# Fitting a minibinder to arsenate reductase

The starting design is a helical minibinder of 70 residues that lays its second and third helices against arsenate reductase from Pseudomonadota. Every structure and binding outcome described here comes from computation, not from experiment.

Target sequence: MNPSSSTSSPRVTIYHNARCSNSRGALAILREQGIEPEIVDYIAQPLDVSQLKALIGLLRVPVRDVMRSKEAVFQELGLDAAGVSDSQLIEAIAQHPILLNRPIVVTGERALLCRPPELVRNLLEN

Starting binder sequence: SRGIKRPLRSYPPFVVSIDIFAEDLRTYSREEAKQNLLDWIDDAFEDYRNDPEALRVLRRLYEEVMREFQ

Predicted complex (target, then binder):
């Protein structure tokens, strides 16, 4: 008998920026709960359009709600204009990873922008 | 850092930032820890822009950071 396929918790992934206190806070909470997540440094290793579509699809919120509108490039590209589509926003994030807000935590098919970091507990309490 | 902890404790969503700031003081220079906290405050002003209580706490916190660190 092969018991290796018994139920186990989904892997946890954190899209993380080590200079960001919110990212470090969410990671600390995961570790406090005994979880060692996969850490994705999305600044150093930018997500492509396909990966961003998948990630943002799990968040189930408007694309703009997971972007950093205070970044200079957001204004320079006119991303707040009425005619800018979700596809254009996602492409902008692929080209300028700093535009993606953080931290985003994914477990299974659920994801959450954990700002403040304590929100990661909601993701874990199922 | 004592003047900084009081505002953070007064608004529960900010409590984790106490531990993060304490870690920064052990890990980075004082100037870097100050800048990380200021960066967090700036982000929080945007994140909590529709929460007047959070904004009041953030303004107090900013004042304490500037007083303590020049």
């Amino acid at each position: 008998m092969n018991p290796s396929s018994s139920t186990s918790s989904p892997r946890v992934t954190i899209y993380h920026n080590a200079r960001c206190s919110n990212s470090r806070g969410a990671l600390a909470i995961l570790r406090e709960q005994g979880i060692e997540p996969e850490i994705v440094d999305y600044i150093a290793q930018p997500l492509d359009v396909s990966q961003l579509k998948a990630l943002i699809g799990l968040l189930r919120v408007p694309v703009r709600d997971v972007m950093r509108s205070k970044e200079a490039v957001f204004q320079e590209l006119g991303l707040d204009a009425a005619g800018v589509s979700d596809s254009q926003l996602i492409e902008a994030i692929a080209q300028h990873p700093i535009l993606l807000n953080r931290p985003i935590v994914v477990t299974g098919e659920r994801a959450l922008l954990c700002r403040p970091p304590e929100l990661v507990r909601n993701l874990l309490e199922n | 850092s004592r003047g900084i902890k009081r505002p953070l404790r007064s608004y529960p969503p900010f409590v984790v930032s106490i531990d993060i700031f304490a870690e920064d003081l052990r890990t980075y220079s004082r100037e870097e820890a100050k800048q990380n906290l200021l960066d967090w405050i700036d982000d929080a002003f945007e994140d909590y822009r529709n929460d007047p209580e959070a904004l009041r706490v953030l303004r107090r916190l900013y004042e304490e950071v500037m007083r303590e660190f020049q």

On binder helix 2, Val16 rests against target Gly25 and Glu118, Ile20 covers target Ser21, Arg24 and Gly25, and Asp24 forms a salt bridge with that arginine. On helix 3, Asn36 hydrogen bonds to target Arg19, while Trp40 and Tyr48 lie against target Ser21 and Pro116, respectively. The same helix presents acidic side chains to a basic patch on the target: Asp42 pairs with Lys70, Asp43 with Arg68, Lys70 and Arg115, and Asp47 with Arg115.

## The faces of helices 2 and 3

The first mutant has phenylalanine in place of Asn36, leucine in place of Ile41 and asparagine in place of Asp51. It is a poorer predicted binder than the starting design. Of these residues only Asn36 has a steady target contact, and phenylalanine cannot reproduce its hydrogen bond to Arg19. That loss may matter, but the mutant has no reliable modelled position on the target, so the cause remains open.

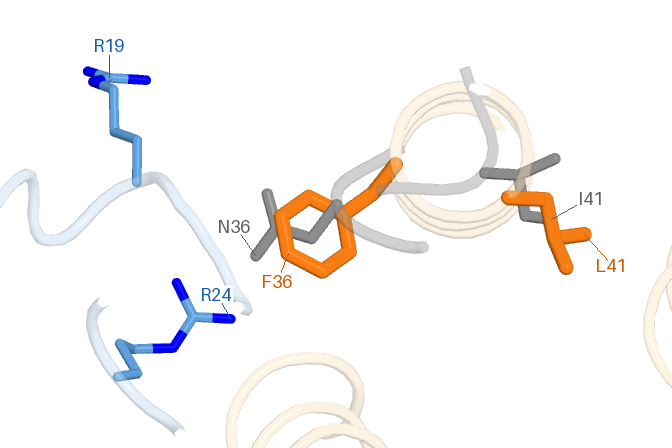
Phenylalanine in place of Asn36 and leucine in place of Ile41 are shown with target Arg19 and Arg24, with old side chains gray, new ones orange and target residues blue. Only one of the repeated predictions is pictured each time, with dashes for its possible hydrogen bonds; the discussion ignores those that don't recur across predictions.

Phenylalanine in place of Ser17, together with serine in place of Asp42, is predicted to improve binding greatly. Ser17 on helix 2 has no steady partner, whereas the new ring reaches target Ser21, Gly25 and Pro117. Glycine leaves room for a bulky neighbor, and proline offers a nonpolar surface that suits an aromatic ring. Ser42 gives up the salt bridge to target Lys70. Binder Ile20 loses contact with Ser21 and Gly25 but gains a backbone hydrogen bond to target Arg24, while binder Asp43 and Tyr48 gain hydrogen bonds to Asn22 and Glu118, respectively. Both changes are carried forward.

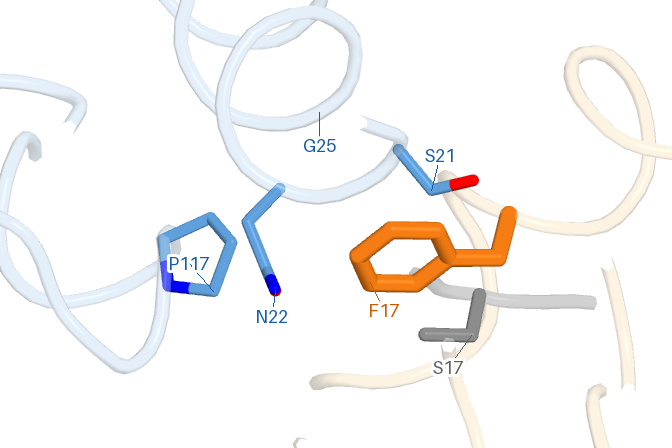
Phenylalanine in place of Ser17 is shown with target Ser21, Asn22, Gly25 and Pro117.

The next mutant combines valine in place of Ile20, methionine in place of Glu23 and asparagine in place of Asp47, and is a far poorer predicted binder than the best design so far. It shortens a side chain lying on target Arg24 and removes charges that pair with Arg24 and Arg115. Lost charge complementarity is a plausible cause, although the mutant's placement is uncertain and no single change can be blamed.

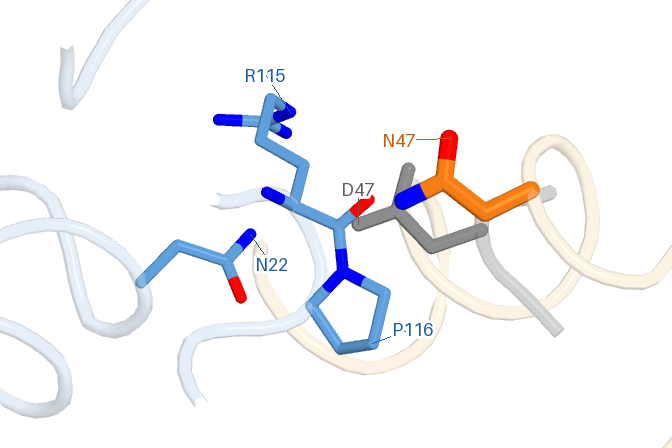
Asparagine in place of Asp47 is shown with target Asn22, Arg115 and Pro116.

## Helix 1 and the surface around target Gly25

Leucine in place of Pro7 is predicted to improve binding. Neither residue at this helix 1 position holds a contact with the target, but binder Trp40 gains a hydrogen bond to target Asn22. Leucine generally suits a helix better than proline does, so the benefit may come indirectly through the binder's fold. Leu7 is kept.

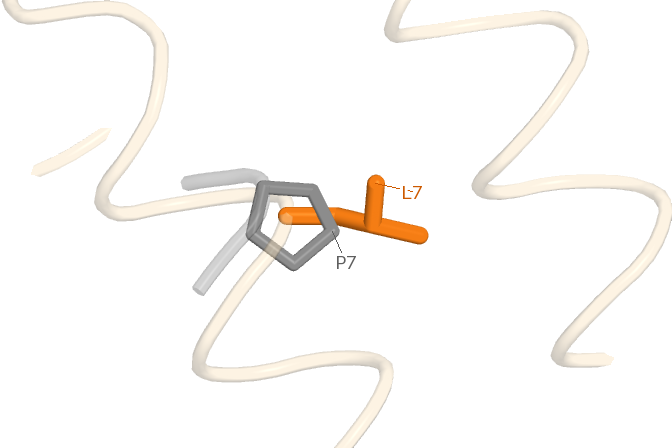
Leucine in place of Pro7 is shown, with no target residue near enough to draw.

With leucine in place of Ile4, tyrosine in place of Phe17 and glutamate in place of Asp39, the design becomes a much poorer predicted binder. Position 4 stays off the interface, and Glu39 gains a salt bridge to target Arg68. Tyr17 still meets target Ser21 but no longer Pro117, and binder Trp40 loses its hydrogen bond. The added hydroxyl may fit this site badly, though the accompanying changes prevent a firm conclusion.

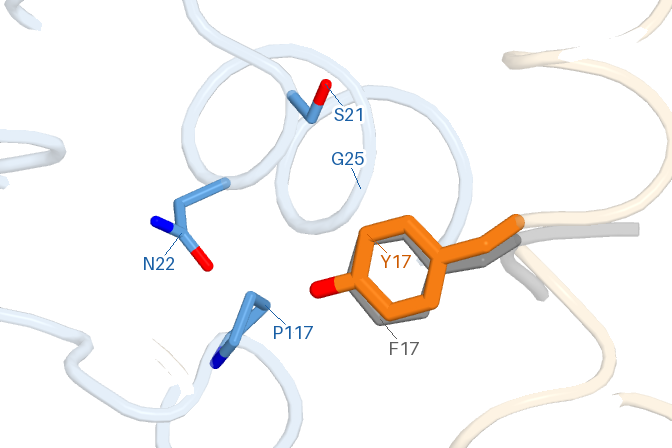
Tyrosine in place of Phe17 appears beside target Ser21, Asn22, Gly25 and Pro117.

Serine in place of Phe17, a return to the starting residue, is predicted to impair binding severely. The packing against target Ser21 and Pro117 disappears, as does the hydrogen bond from binder Trp40. New contacts from binder Tyr28 to Arg19 and from binder Asp43 to Arg68 do not compensate. Because this change is made alone, it isolates a large contribution from Phe17, probably from covering a surface that serine cannot reach.

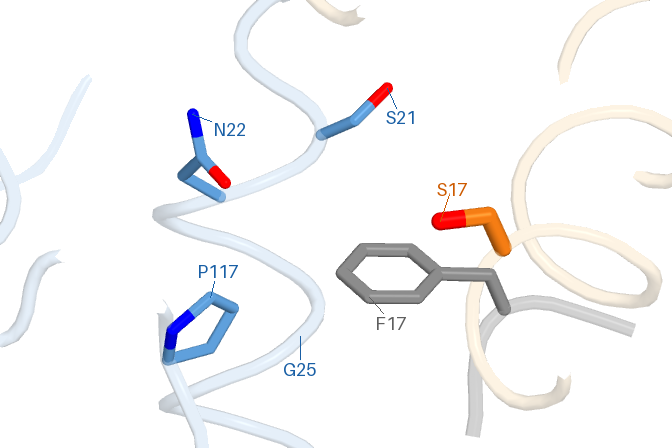
Serine in place of Phe17 appears beside target Ser21, Asn22, Gly25 and Pro117.

Leucine in place of Val16 gives a poorer predicted binder. Valine only grazes target Gly25, Ala28 and Ile29, while the longer leucine sits more fully against Gly25 and Ile29. Yet binder Trp40 again loses its bond to Asn22. Extra bulk here may shift how the binder sits, so closer local packing need not help the whole interface. Val16 stays.

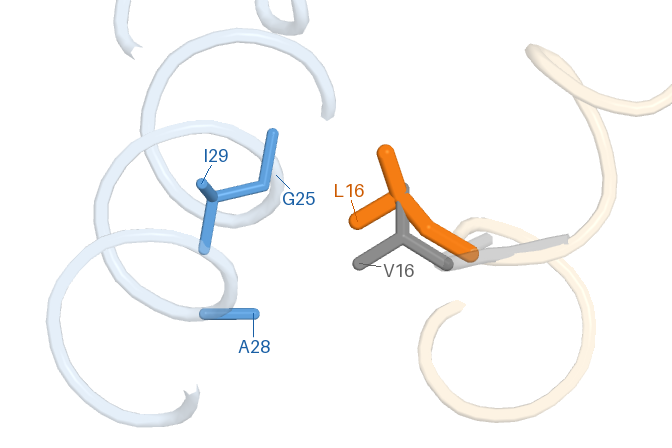
Leucine in place of Val16 is shown with target Gly25, Ala28 and Ile29.

## Around target Ser21 and the basic side chains

A mutant with valine in place of Asn36 and glutamate in place of Asp39, both on helix 3, is a poorer predicted binder. Position 36 brushes target Ser21 before and after, and position 39 has no steady partner in either form. The hydrogen bond from binder Trp40 to Asn22 is lost, but the contacts at the changed positions do not explain the result.

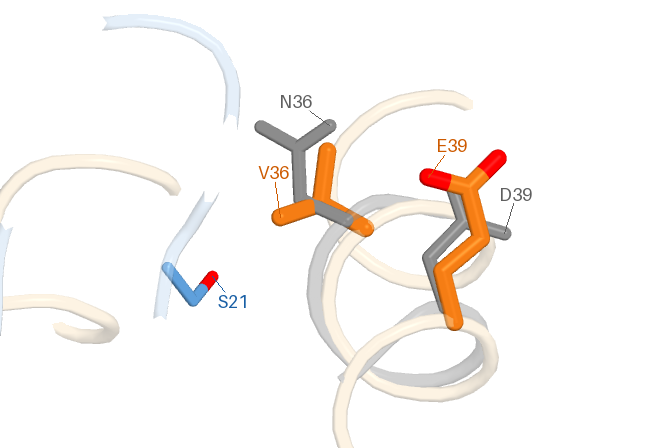
Valine in place of Asn36 and glutamate in place of Asp39 are shown with target Ser21.

Glutamine in place of Glu23 and valine in place of Asp47 are together predicted to impair binding greatly. In the best design so far, Glu23 pairs with target Arg24, while Asp47 pairs with target Arg115 and lies against it and Pro116. Neither replacement can form a salt bridge. No dependable complex emerges, so the role of the missing charges is an inference.

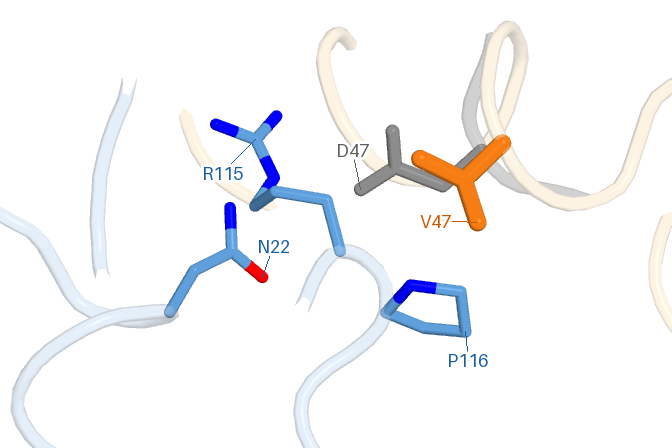
Valine in place of Asp47 is overlaid on the earlier design's pose, with target Asn22, Arg115 and Pro116.

Valine in place of Phe21 leaves predicted binding essentially unchanged. The smaller side chain on helix 2 no longer reaches target Ser21, and binder Ile20 loses its backbone hydrogen bond to Arg24. These contacts appear dispensable in this setting, showing that an aromatic residue can touch the target without contributing much. The change is not adopted.

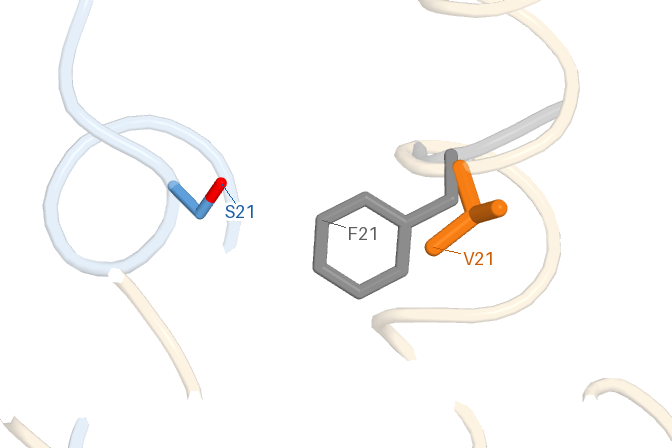
Valine in place of binder Phe21 is shown with target Ser21.

Glutamate in place of Asp24, combined with arginine in place of Asp43, makes a far poorer predicted binder. The first change lengthens the partner of target Arg24 but preserves its charge. The second reverses a charge that pairs with target Lys70 and Arg115, on a residue that also hydrogen bonds to Asn22. Repulsion is a likely explanation, although the changes are not separated and the mutant cannot be placed reliably.

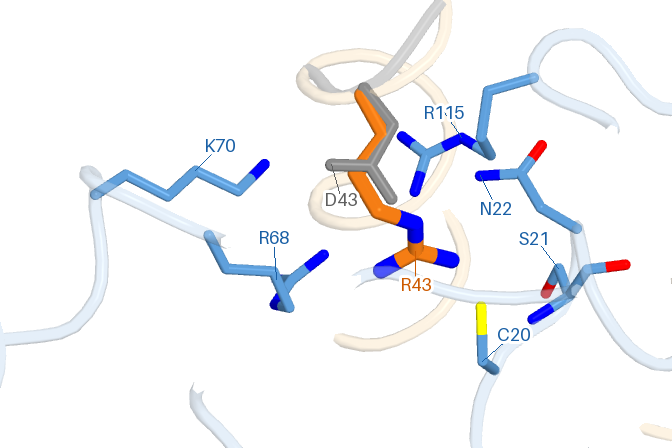
Arginine in place of Asp43 is overlaid on the earlier design's pose, with target residues including Asn22, Arg68, Lys70 and Arg115.

Lysine in place of Tyr28, valine in place of Asn36 and leucine in place of Ile41 give a better predicted binder. The contacts do not show why. Lys28, in a binder loop, brings a positive charge near target Arg24, where tyrosine had no steady contact. Val36 only skims target Ser21 and Arg24, and position 41 remains off the interface. The binder even loses the Glu23 salt bridge and the Trp40 hydrogen bond, so neither appears essential. All three changes are carried forward, with none credited individually.

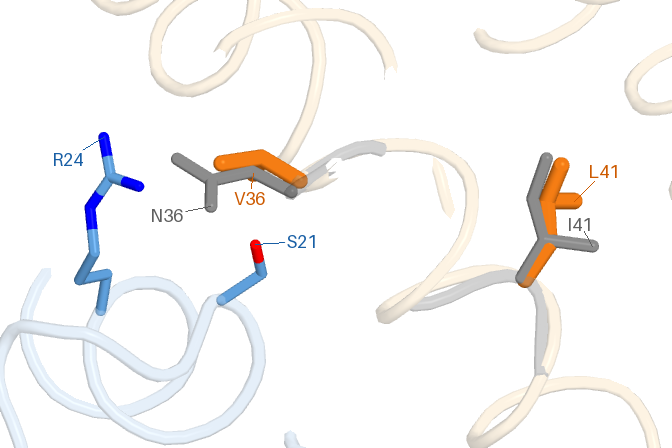
Valine in place of Asn36 and leucine in place of Ile41 are shown with target Ser21 and Arg24.

## The target segment from Arg115 to Glu118

Valine in place of Phe21, now paired with isoleucine in place of Tyr48, is predicted to impair binding sharply. Neither new residue keeps a steady target contact. Tyrosine's ring lies against target Pro116 and Glu118, and it makes a hydrogen bond to Glu118 that isoleucine's side chain cannot supply. Other contacts rearrange, with binder Asp43 losing Asn22 and gaining Arg68. Since Val21 alone makes little difference in an earlier background, suspicion falls mainly on the loss of Tyr48.

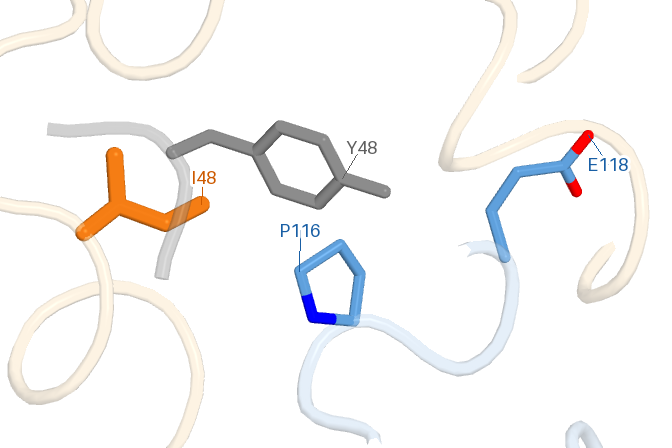
Isoleucine in place of Tyr48 appears beside target Pro116 and Glu118.

A mutant carrying tyrosine in place of Pro13 and valine in place of Phe17 is a much poorer predicted binder. In the best design so far, Pro13 rests on target Glu118 and Phe17 spans target Ser21 and Pro117. Valine is probably too short for that span, and tyrosine may crowd its site, but the modelled complex is too uncertain to confirm either idea.

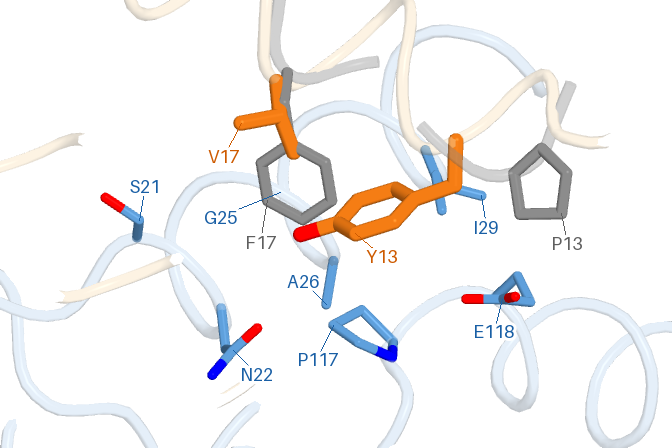
Tyrosine in place of Pro13 and valine in place of Phe17 are shown with target residues including Ser21, Gly25, Pro117 and Glu118.

Serine in place of Ile20, alanine in place of Trp40 and histidine in place of Asp43 are predicted to impair binding greatly. These changes shrink the side chains covering target Arg24 and Ser21 and remove the carboxylate that engages target Asn22, Lys70 and Arg115. The mutant finds no well-defined position, plausibly because packing and charge pairing suffer together.

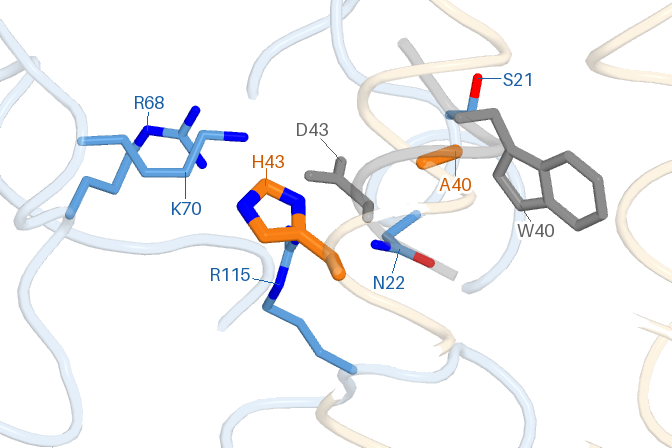
Histidine in place of Asp43 and alanine in place of Trp40 are shown with target Ser21, Asn22, Arg68, Lys70 and Arg115.

Arginine in place of Asp47 yields a far poorer predicted binder. Aspartate sits against target Arg115 and Pro116 and complements the arginine's charge, whereas the replacement is larger and positive. Although the resulting arrangement is uncertain, this single change ties the loss to position 47, probably through repulsion, crowding or the missing salt bridge.

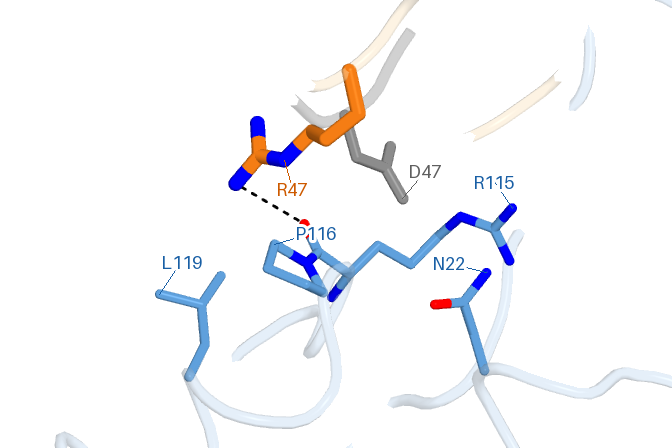
Arginine in place of Asp47 appears beside target Asn22, Arg115, Pro116 and Leu119.

With arginine in place of Phe17, threonine in place of Trp40 and asparagine in place of Asp47, the design is a much poorer predicted binder. Arg17 and Thr40 both touch target Ser21, and new hydrogen bonds join Arg17 to its backbone and Asn47 to target Asn22. However, position 17 loses target Pro117, position 47 loses target Arg115, and binder Pro13 and Val16 lose their packing on Glu118 and Gly25. The added hydrogen bonds apparently cannot replace that packing and charge pairing, and the changes are discarded.

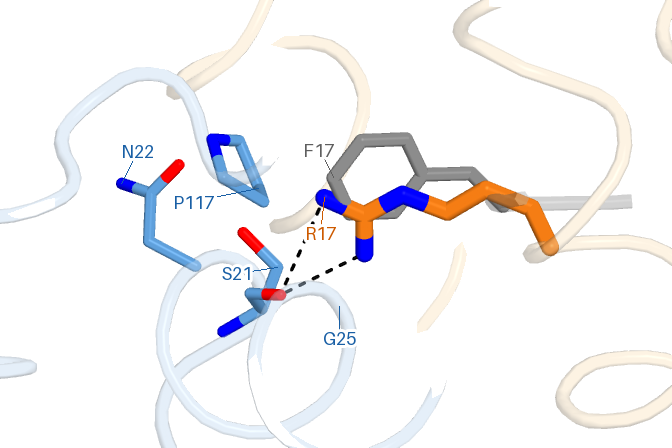
Arginine in place of Phe17 appears beside target Ser21, Asn22, Gly25 and Pro117.

## The interface as a whole

The best design overall differs from the start by Leu7, Phe17, Lys28, Val36, Leu41 and Ser42. It is a far better predicted binder, and its interface is modelled with confidence.

Final binder sequence: SRGIKRLLRSYPPFVVFIDIFAEDLRTKSREEAKQVLLDWLSDAFEDYRNDPEALRVLRRLYEEVMREFQ

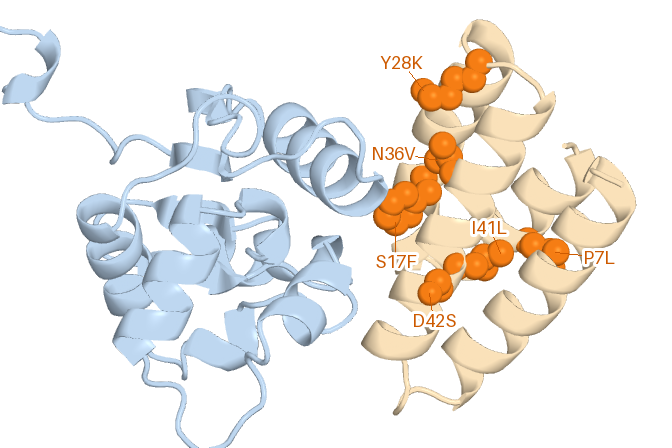
The whole final complex is shown with the target pale blue, the binder pale orange and the side chains that differ from the start as orange spheres.

On binder helix 2, the predictions favor phenylalanine at position 17, spanning target Ser21 and Pro117. Serine there is much poorer by itself, as are the combinations containing tyrosine, valine or arginine. Valine is preferred to leucine at position 16. Pro13 rests on target Glu118, and Ile20 and Asp24 supply packing and a negative charge for target Arg24, although their separate contributions are untested. Position 21 is more tolerant.

On helix 3, the predictions favor aspartates at positions 43 and 47, facing the target's basic patch around Lys70 and Arg115. Aromatic residues flank them: Trp40 lies on target Ser21, and Tyr48 covers target Pro116 and hydrogen bonds to Glu118. Much of this evidence comes from combined changes. Away from the interface, leucine is preferred to proline at position 7.

The predictions therefore argue against neutralizing or reversing the charges at positions 43 and 47, shrinking the aromatic residues at 17, 40 and 48, or trading well-fitted packing for extra polar contacts.